Side-chain edits in a nanobody modelled against a DUF5615 domain-containing protein

Target sequence, from a DUF5615 domain-containing protein of Pseudomonadota: MHLLIDAQLPPALCGWFAERGLIATHVSTELGGQTPDAIIAAHVERHGMILVTKDDDFLLRHPPVKSRLLWFRCGNISNRGLRIWLDVRWPMIAERLDQGDRVIEAR

Starting nanobody (VHH) sequence: QLQLVETGGGLVKPGGSLRLSCVVSGFPIDLFNYAWVRQAPGKELEWVSTIKVFQGKIYYEDSVRGRFTISTDNAKNTLYLQMSSLKPEDTAVYYCARNRNSRPSSLSDLDPWGQGTQVTVSS

Computed backbone of the complex, before any changes:
């Protein structure tokens, strides 16, 4: 299970996921910070990754074919607020990741 | 946009059978999990069945287990509920909905919903 964190989310989430036993990389280091969404989507599909994004339109524009999507519906939020927001929701997210759900929407 | 449309409701005698269809548009059906939920006249919503399409996991409410079968045809992007041995207490409006909850029988986090289809079991 390899998570790819979208450019609009902080790279510090890589460490947050690592503390929870998950492999995560950020788009800025793996592909480049200006990578178009279409290229990100193709990369995720080719490598069987889970894209982590807060983009409300990514699912519609680039629905997964063989990959998975973790979608944070957190809106505009500070990095500190995001960590608190995620800590509350982690048990549900982890359970759905383990169950093999293809699209996981955290609200 | 994910859209769900139910068809196949109708009037049927006790002991009869009926198959409900839920056509999914906007996304491949195996991206999400789905539930059938029903509401009898004057009663609260009742969970009926859930399918986790990609994983192939299926769950039923106890009162319908053995009588109802949930399934999909991924090529037609369609969810089915095959109902047999129908009883008057199965009379309800039946909805399909995307189930976003990790608990298959939860009524929370069902979104979007179909418009519903009426099933009436009467002699």
């Amino acid at each position: 299970m390899h998570l790819l964190i979208d450019a609009q989310l902080p790279p510090a989430l890589c460490g947050w996921f690592a503390e929870r036993g998950l492999i995560a990389t950020h788009v800025s280091t793996e592909l480049g910070g200006q990578t178009p969404d279409a290229i990100i989507a193709a990369h995720v599909e080719r490598h069987g990754m889970i894209l982590v994004t807060k983009d409300d339109d990514f699912l519609l524009r680039h629905p997964p074919v063989k990959s998975r999507l973790l979608w944070f519906r957190c809106g505009n939020i500070s990095n500190r607020g995001l960590r608190i927001w995620l800590d509350v929701r982690w048990p549900m997210i982890a359970e759905r990741l383990d169950q093999g759900d293809r699209v996981i929407e955290a609200r | 946009q994910l859209q769900l449309v139910e068809t196949g409701g109708g009037l049927v005698k006790p002991g009869g059978s009926l198959r409900l269809s839920c056509v999914v548009s906007g996304f491949p059906i195996d991206l999400f999990n789905y539930a059938w939920v029903r509401q009898a006249p004057g009663k609260e919503l009742e969970w009926v069945s859930t399918i986790k399409v990609f994983q192939g996991k299926i769950y039923y409410e106890d009162s319908v287990r053995g009588r109802f079968t949930i399934s999909t045809d991924n090529a037609k992007n369609t969810l089915y509920l095959q109902m047999s041995s129908l009883k008057p207490e199965d009379t309800a409006v039946y909805y399909c909905a995307r189930n976003r909850n990790s608990r298959p029988s939860s009524l929370s986090d069902l979104d979007p919903w179909g418009q519903g289809t009426q099933v009436t079991v009467s002699s």

The site on the target combined a nonpolar patch (L59, L60, P63, P64 and V103) with a largely polar stretch from E95 to R107, spanning helix, loop and strand. In the starting design, the binder's CDR1 covered the patch and reached target D101 and R102, CDR2 faced target Q99 through R102, and CDR3 met target E95, R96, E105 and R107. Numbering is sequential along each chain and follows no antibody scheme.

All structures and binding outcomes were computed predictions, and none was measured. Each trial was made from, and compared with, the best design up to that point, termed the parent sequence.

In trial 1, F32I+R100Y appeared highly detrimental to predicted binding. Binder F32 had rested against target L59 and V103, while binder R100 had formed a salt bridge with target E105, lain against R107 and hydrogen-bonded through its backbone to R96. The variant could not be placed reliably on the target, and the loss could not be assigned to either edit alone.

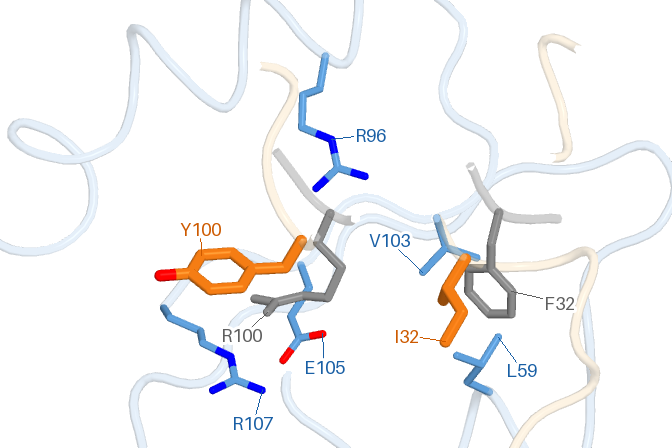
F32I+R100Y near target L59, R96, V103, E105 and R107, with old side chains in gray, new ones in orange and target residues in blue. Each close-up shows one of several predicted models, with close polar atoms joined by dashes; a bond that most other predictions lack is treated as absent in the text.

In trial 2, R98K left predicted affinity about level with the parent sequence. Lysine preserved the salt bridge to target E105 and avoided arginine's close approach to the like-charged target R107, while other contacts shifted in CDR1 and CDR3. Either positive side chain apparently served here, and R98 was retained.

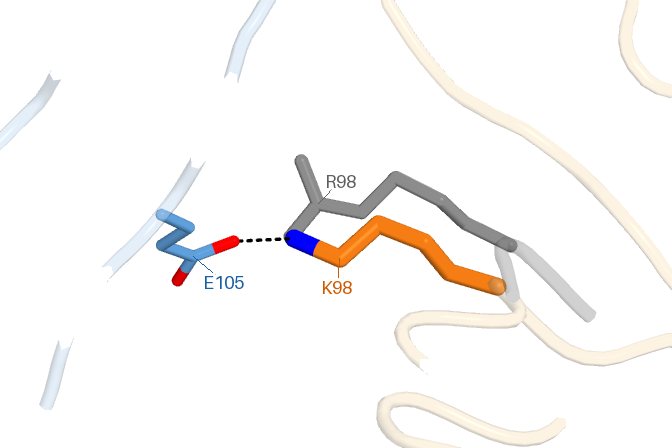
R98K beside target E105.

As for F27M, in trial 3, the binder was predicted to bind about as well as before. Methionine still touched target L59 and L60 but no longer reached P63, and binder F32 lost contact with target L59. This nonpolar surface did not seem to require an aromatic ring at position 27. The edit was not carried forward.

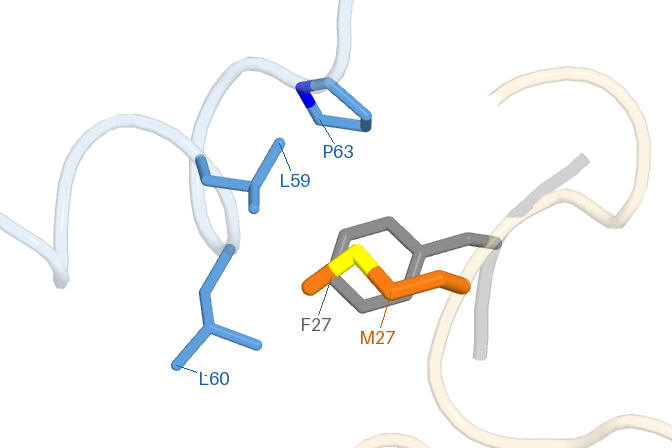
F27M with target L59, L60 and P63.

In trial 4, F32Y appeared detrimental to modelled binding. Phenylalanine had sat against target L59 and V103, whereas the tyrosine variant had no dependable bound arrangement. The added hydroxyl may have been costly to bury among these nonpolar side chains.

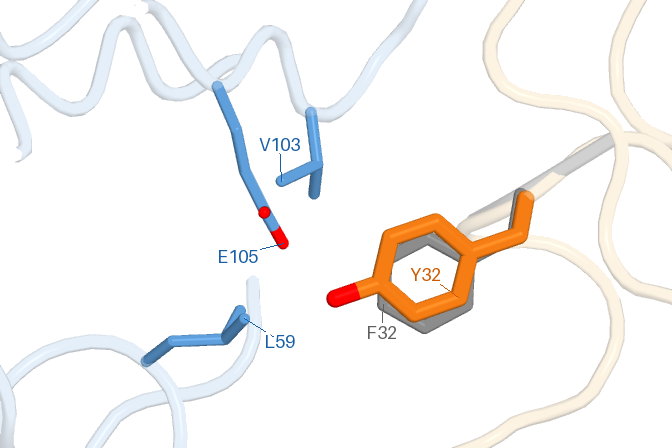
F32Y near target L59, V103 and E105.

In trial 5, R100I improved predicted affinity and gave the new parent sequence. Arginine had paired with target E105 but also lay close to the positive target R107. Isoleucine exchanged the salt bridge for packing against E105, and relief of charge repulsion may have contributed. Elsewhere, binder K52 gained a salt bridge to target D101 and binder L31 reached target R102, although binder S102 lost its hydrogen bond to target E95.

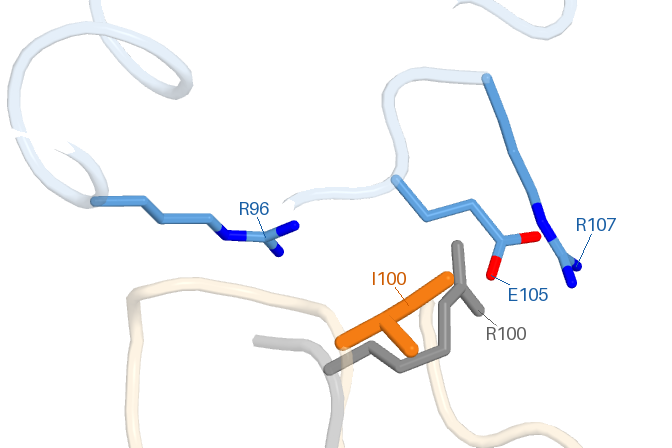
R100I with target R96, E105 and R107.

As for L31F, in trial 6, the binder was expected to bind far worse. Leucine had fitted against target P64 and R102, and with phenylalanine the position of the binder became uncertain. The larger, rigid ring may not have suited the available space.

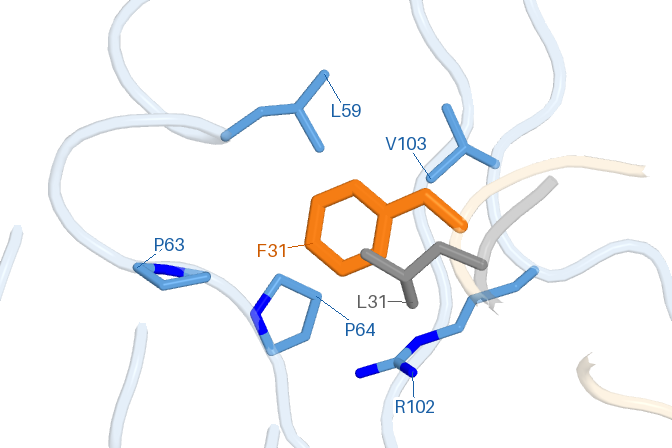
L31F amid target L59, P63, P64, R102 and V103.

In trial 7, D111Y appeared strongly unfavorable for predicted binding. The aspartate had lain against target R107 and formed a salt bridge with it. No trustworthy complex emerged for the variant, plausibly because a bulky, neutral tyrosine could not supply the complementary charge.

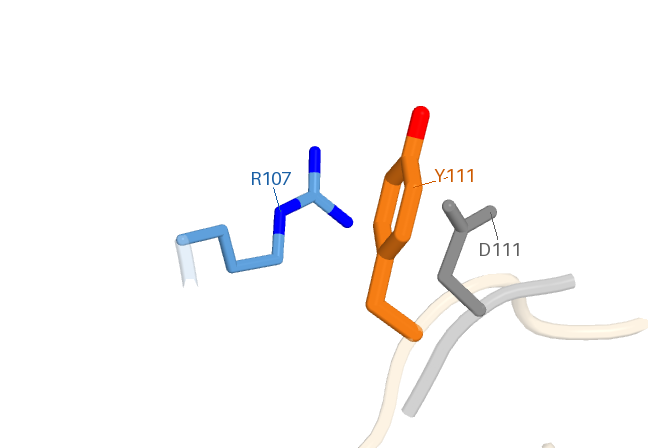
D111Y beside target R107.

In trial 8, F54N diminished computed affinity relative to the parent sequence. Asparagine still touched target R102, but probably offered the arginine less packing surface than a ring did. The contact of binder F27 with target P63 and the salt bridge from binder K52 to target D101 also disappeared.

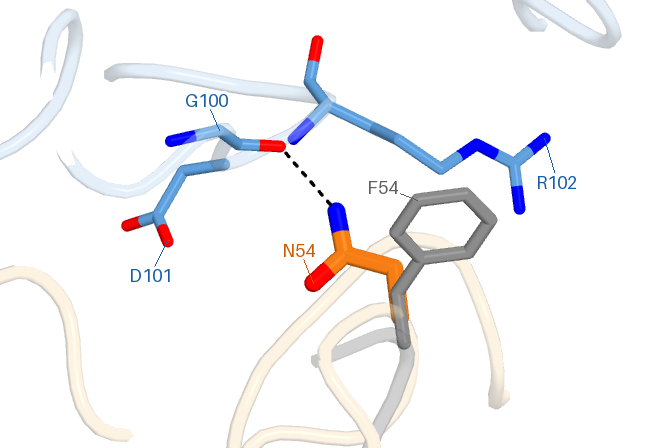
F54N with target G100, D101 and R102.

As for F54W, in trial 9, the binder was predicted to bind better, and the edit joined R100I in the parent sequence. Tryptophan kept the contact with target R102, and its broad, electron-rich ring may have been a better partner for the positive side chain. In CDR3, binder S102 regained its hydrogen bond to target E95 and added another from its backbone to target Q99.

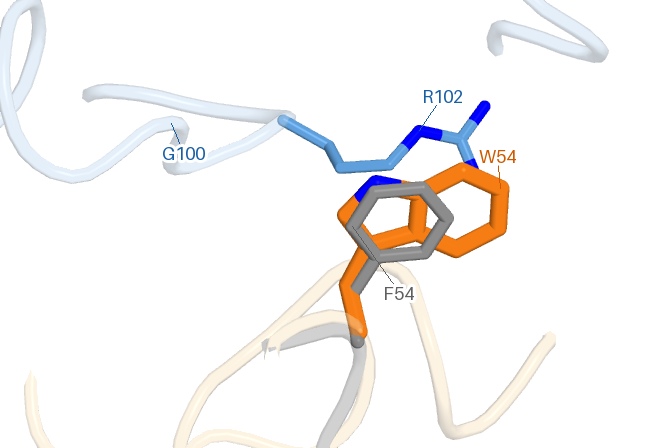
F54W next to target G100 and R102.

In trial 10, W54E appeared severely detrimental to modelled binding. Glutamate could in principle have paired with target R102, against which tryptophan had rested, but the variant had no well-defined placement. Together with F54N, this suggested that aromatic surface mattered more here than polarity or opposite charge.

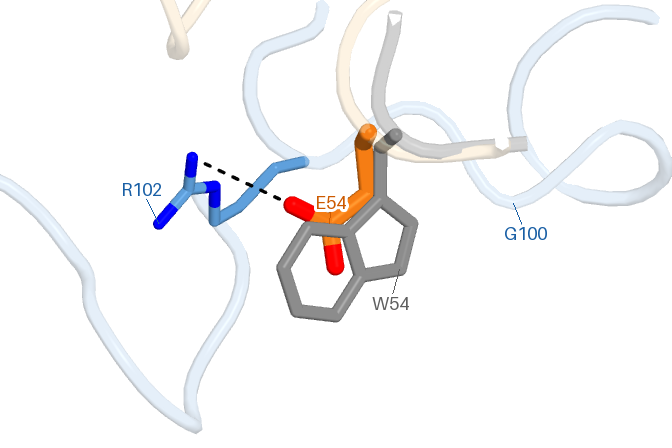
W54E next to target G100 and R102.

In trial 11, F32L+W54Q lowered predicted affinity far below that of the parent sequence. The edits removed both the ring facing target L59 and V103 and the ring facing target R102, and the new contacts could not be established. The loss agreed with earlier results at both positions, but the share of each edit was unresolved.

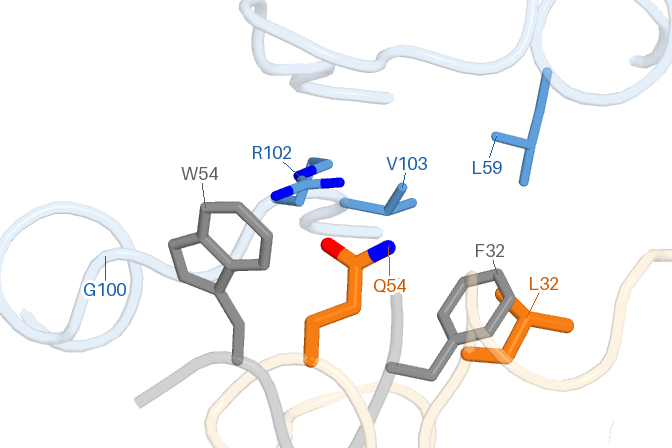
F32L+W54Q with target L59, G100, R102 and V103.

As for Q55N, in trial 12, the binder ended up with much weaker predicted binding. Glutamine had hydrogen-bonded to target D101 and the backbone of target Q99. Asparagine carries the same amide on a chain one methylene shorter and made no persistent contact, presumably for lack of reach. Binder S102 also lost its bond to target Q99, and new contacts from binder W54 to target Q99, G100 and D101 did not compensate.

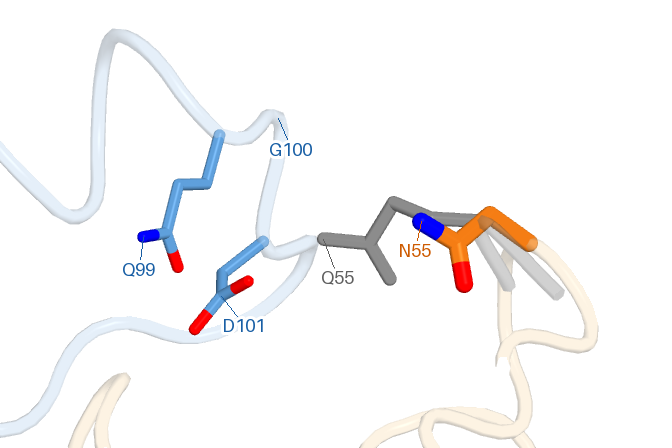
Q55N alongside target Q99, G100 and D101.

In trial 13, F32R appeared very damaging to computed binding. Arginine replaced the ring that had met target L59 and V103, and the binding geometry was left in doubt. As with tyrosine, a polar group probably suited this nonpolar surface poorly, and a full charge even less.

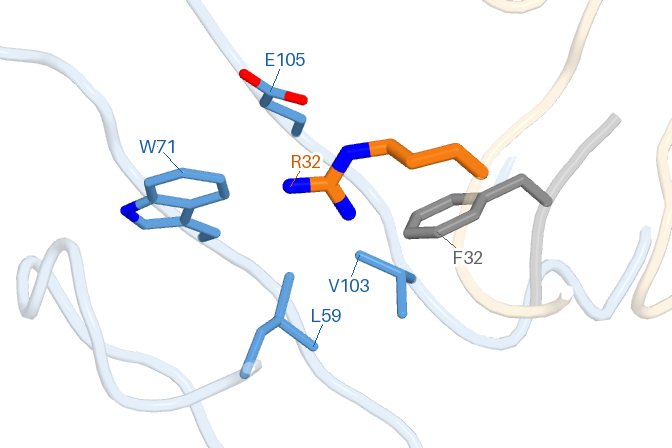
F32R near target L59, W71, V103 and E105.

In trial 14, L31W+N101L sharply reduced predicted affinity. Binder W31 kept leucine's contacts with target P64 and V103, lost R102 and added L59 and P63, while binder F27 and F32 both lost target L59. Binder L101 settled against target M92, which asparagine had only grazed, and binder I100 lost target R107. The larger side chains may have displaced their neighbors, although neither edit was tested alone.

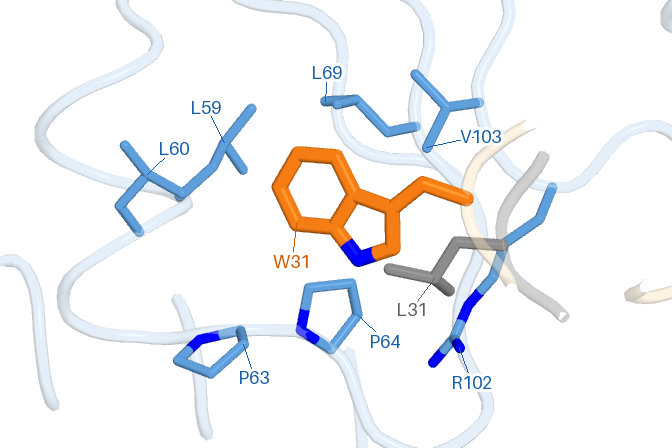
L31W amid target L59, L60, P63, P64, R102 and V103.

As for N101S, in trial 15, the binder was expected to bind better, and the edit entered the parent sequence. Asparagine had made only marginal contact with target M92 and R96, and serine merely brushed R96. The contacts did not explain the gain.

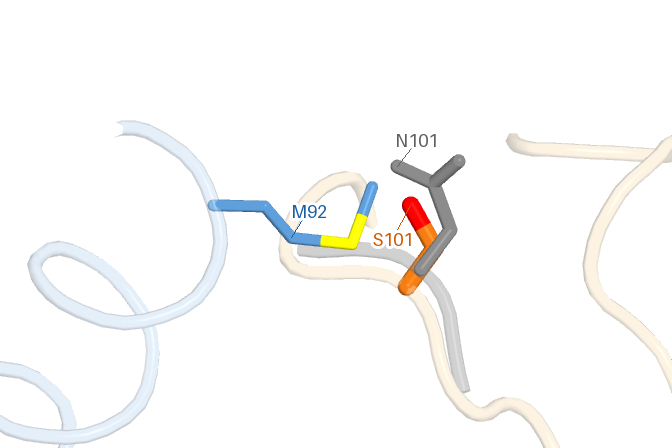
N101S near target M92.

In trial 16, I100L appeared highly detrimental to predicted binding. In this parent sequence, isoleucine hydrogen-bonded through its backbone to target R96 and lay against target R107. Leucine kept the bond but lost the packing, and binder F27 lost target P63. Since the two residues are uncharged isomers, side-chain shape, perhaps isoleucine's branch next to the backbone, seemed to matter in addition to charge.

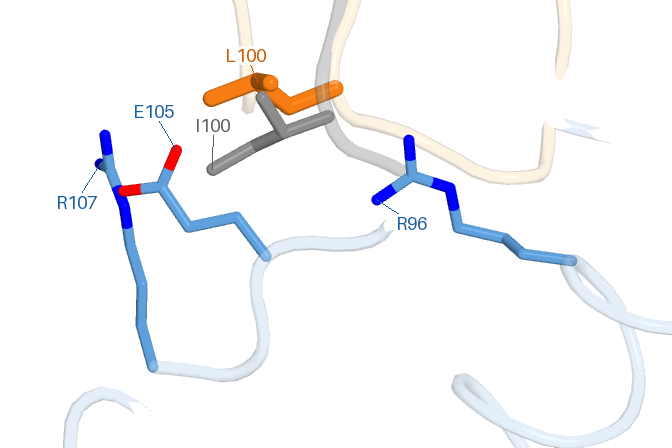
I100L with target R96, E105 and R107.

In trial 17, F27L+K52R raised predicted affinity over the parent sequence, and both edits were carried forward. Binder L27 touched target L59, L60 and P63 as phenylalanine had, and binder R52 kept lysine's hydrogen bond to target Q99 and salt bridge to target D101. Binder S102 no longer leaned on target R96. These nearly unchanged contacts did not account for the improvement, and neither edit could be credited separately.

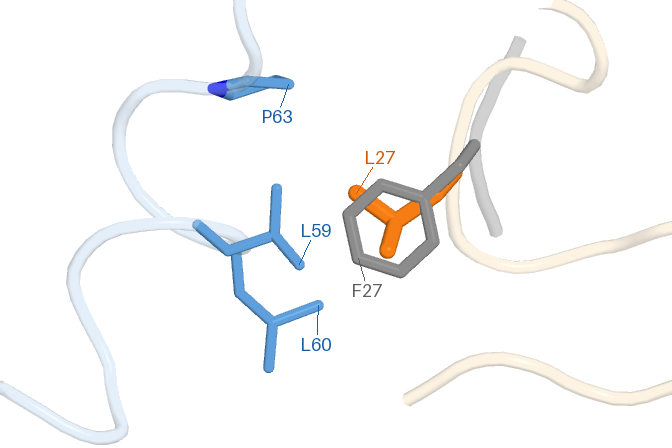
F27L with target L59, L60 and P63.

As for L31F, applied to the updated parent sequence in trial 18, the binder was again predicted to bind far worse. Phenylalanine retained leucine's contacts with target P64 and V103 and extended to L59, P63 and R102. However, binder F32 lost target L59, and binder D111 stopped packing against target R107. As in the variant containing L31W, a larger residue seemed to gain contacts at the expense of F32.

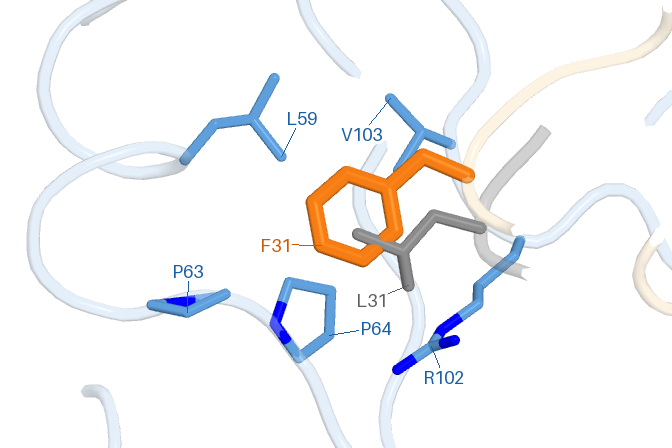
L31F surrounded by target L59, P63, P64, R102 and V103.

The best design overall was that of trial 17, which differed from the start by F27L+K52R+F54W+R100I+N101S. Its predicted binding was far better than that of the starting design, and its interface was modelled with confidence.

Final nanobody sequence: QLQLVETGGGLVKPGGSLRLSCVVSGLPIDLFNYAWVRQAPGKELEWVSTIRVWQGKIYYEDSVRGRFTISTDNAKNTLYLQMSSLKPEDTAVYYCARNISSRPSSLSDLDPWGQGTQVTVSS

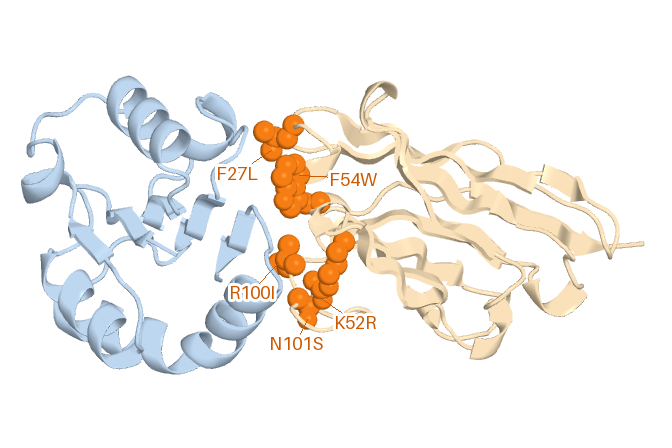
The whole final complex, with the target in pale blue, the binder in pale orange and the side chains that differ from the start as orange spheres.

Against the target's nonpolar patch, the predictions favored hydrophobic CDR1 side chains of matched size, particularly leucine at binder position 31 and phenylalanine at 32. Position 27 was more permissive, accepting phenylalanine, methionine or, together with K52R, leucine. Around target Q99 to R102, they favored a broad aromatic residue at binder position 54 and an amide with glutamine's reach at 55. A positive residue at binder position 52 paired with target D101, and binder D30 and N33 made polar contacts with target R102 and D101, respectively, although the need for these interactions was not tested.

In CDR3, the preferred binder had a positive residue at position 98 for target E105, with isoleucine at 100 and aspartate at 111 for target R107. Serine was preferred to asparagine at 101, and the unedited S102 hydrogen-bonded to target E95 and Q99. The predictions argued against large rings at binder position 31, polar or charged replacements at 32 and 54, and loss of the aspartate at 111. They also disfavored the seemingly conservative Q55N and I100L, suggesting that this target requires side chains matched in length and branching as well as in chemistry.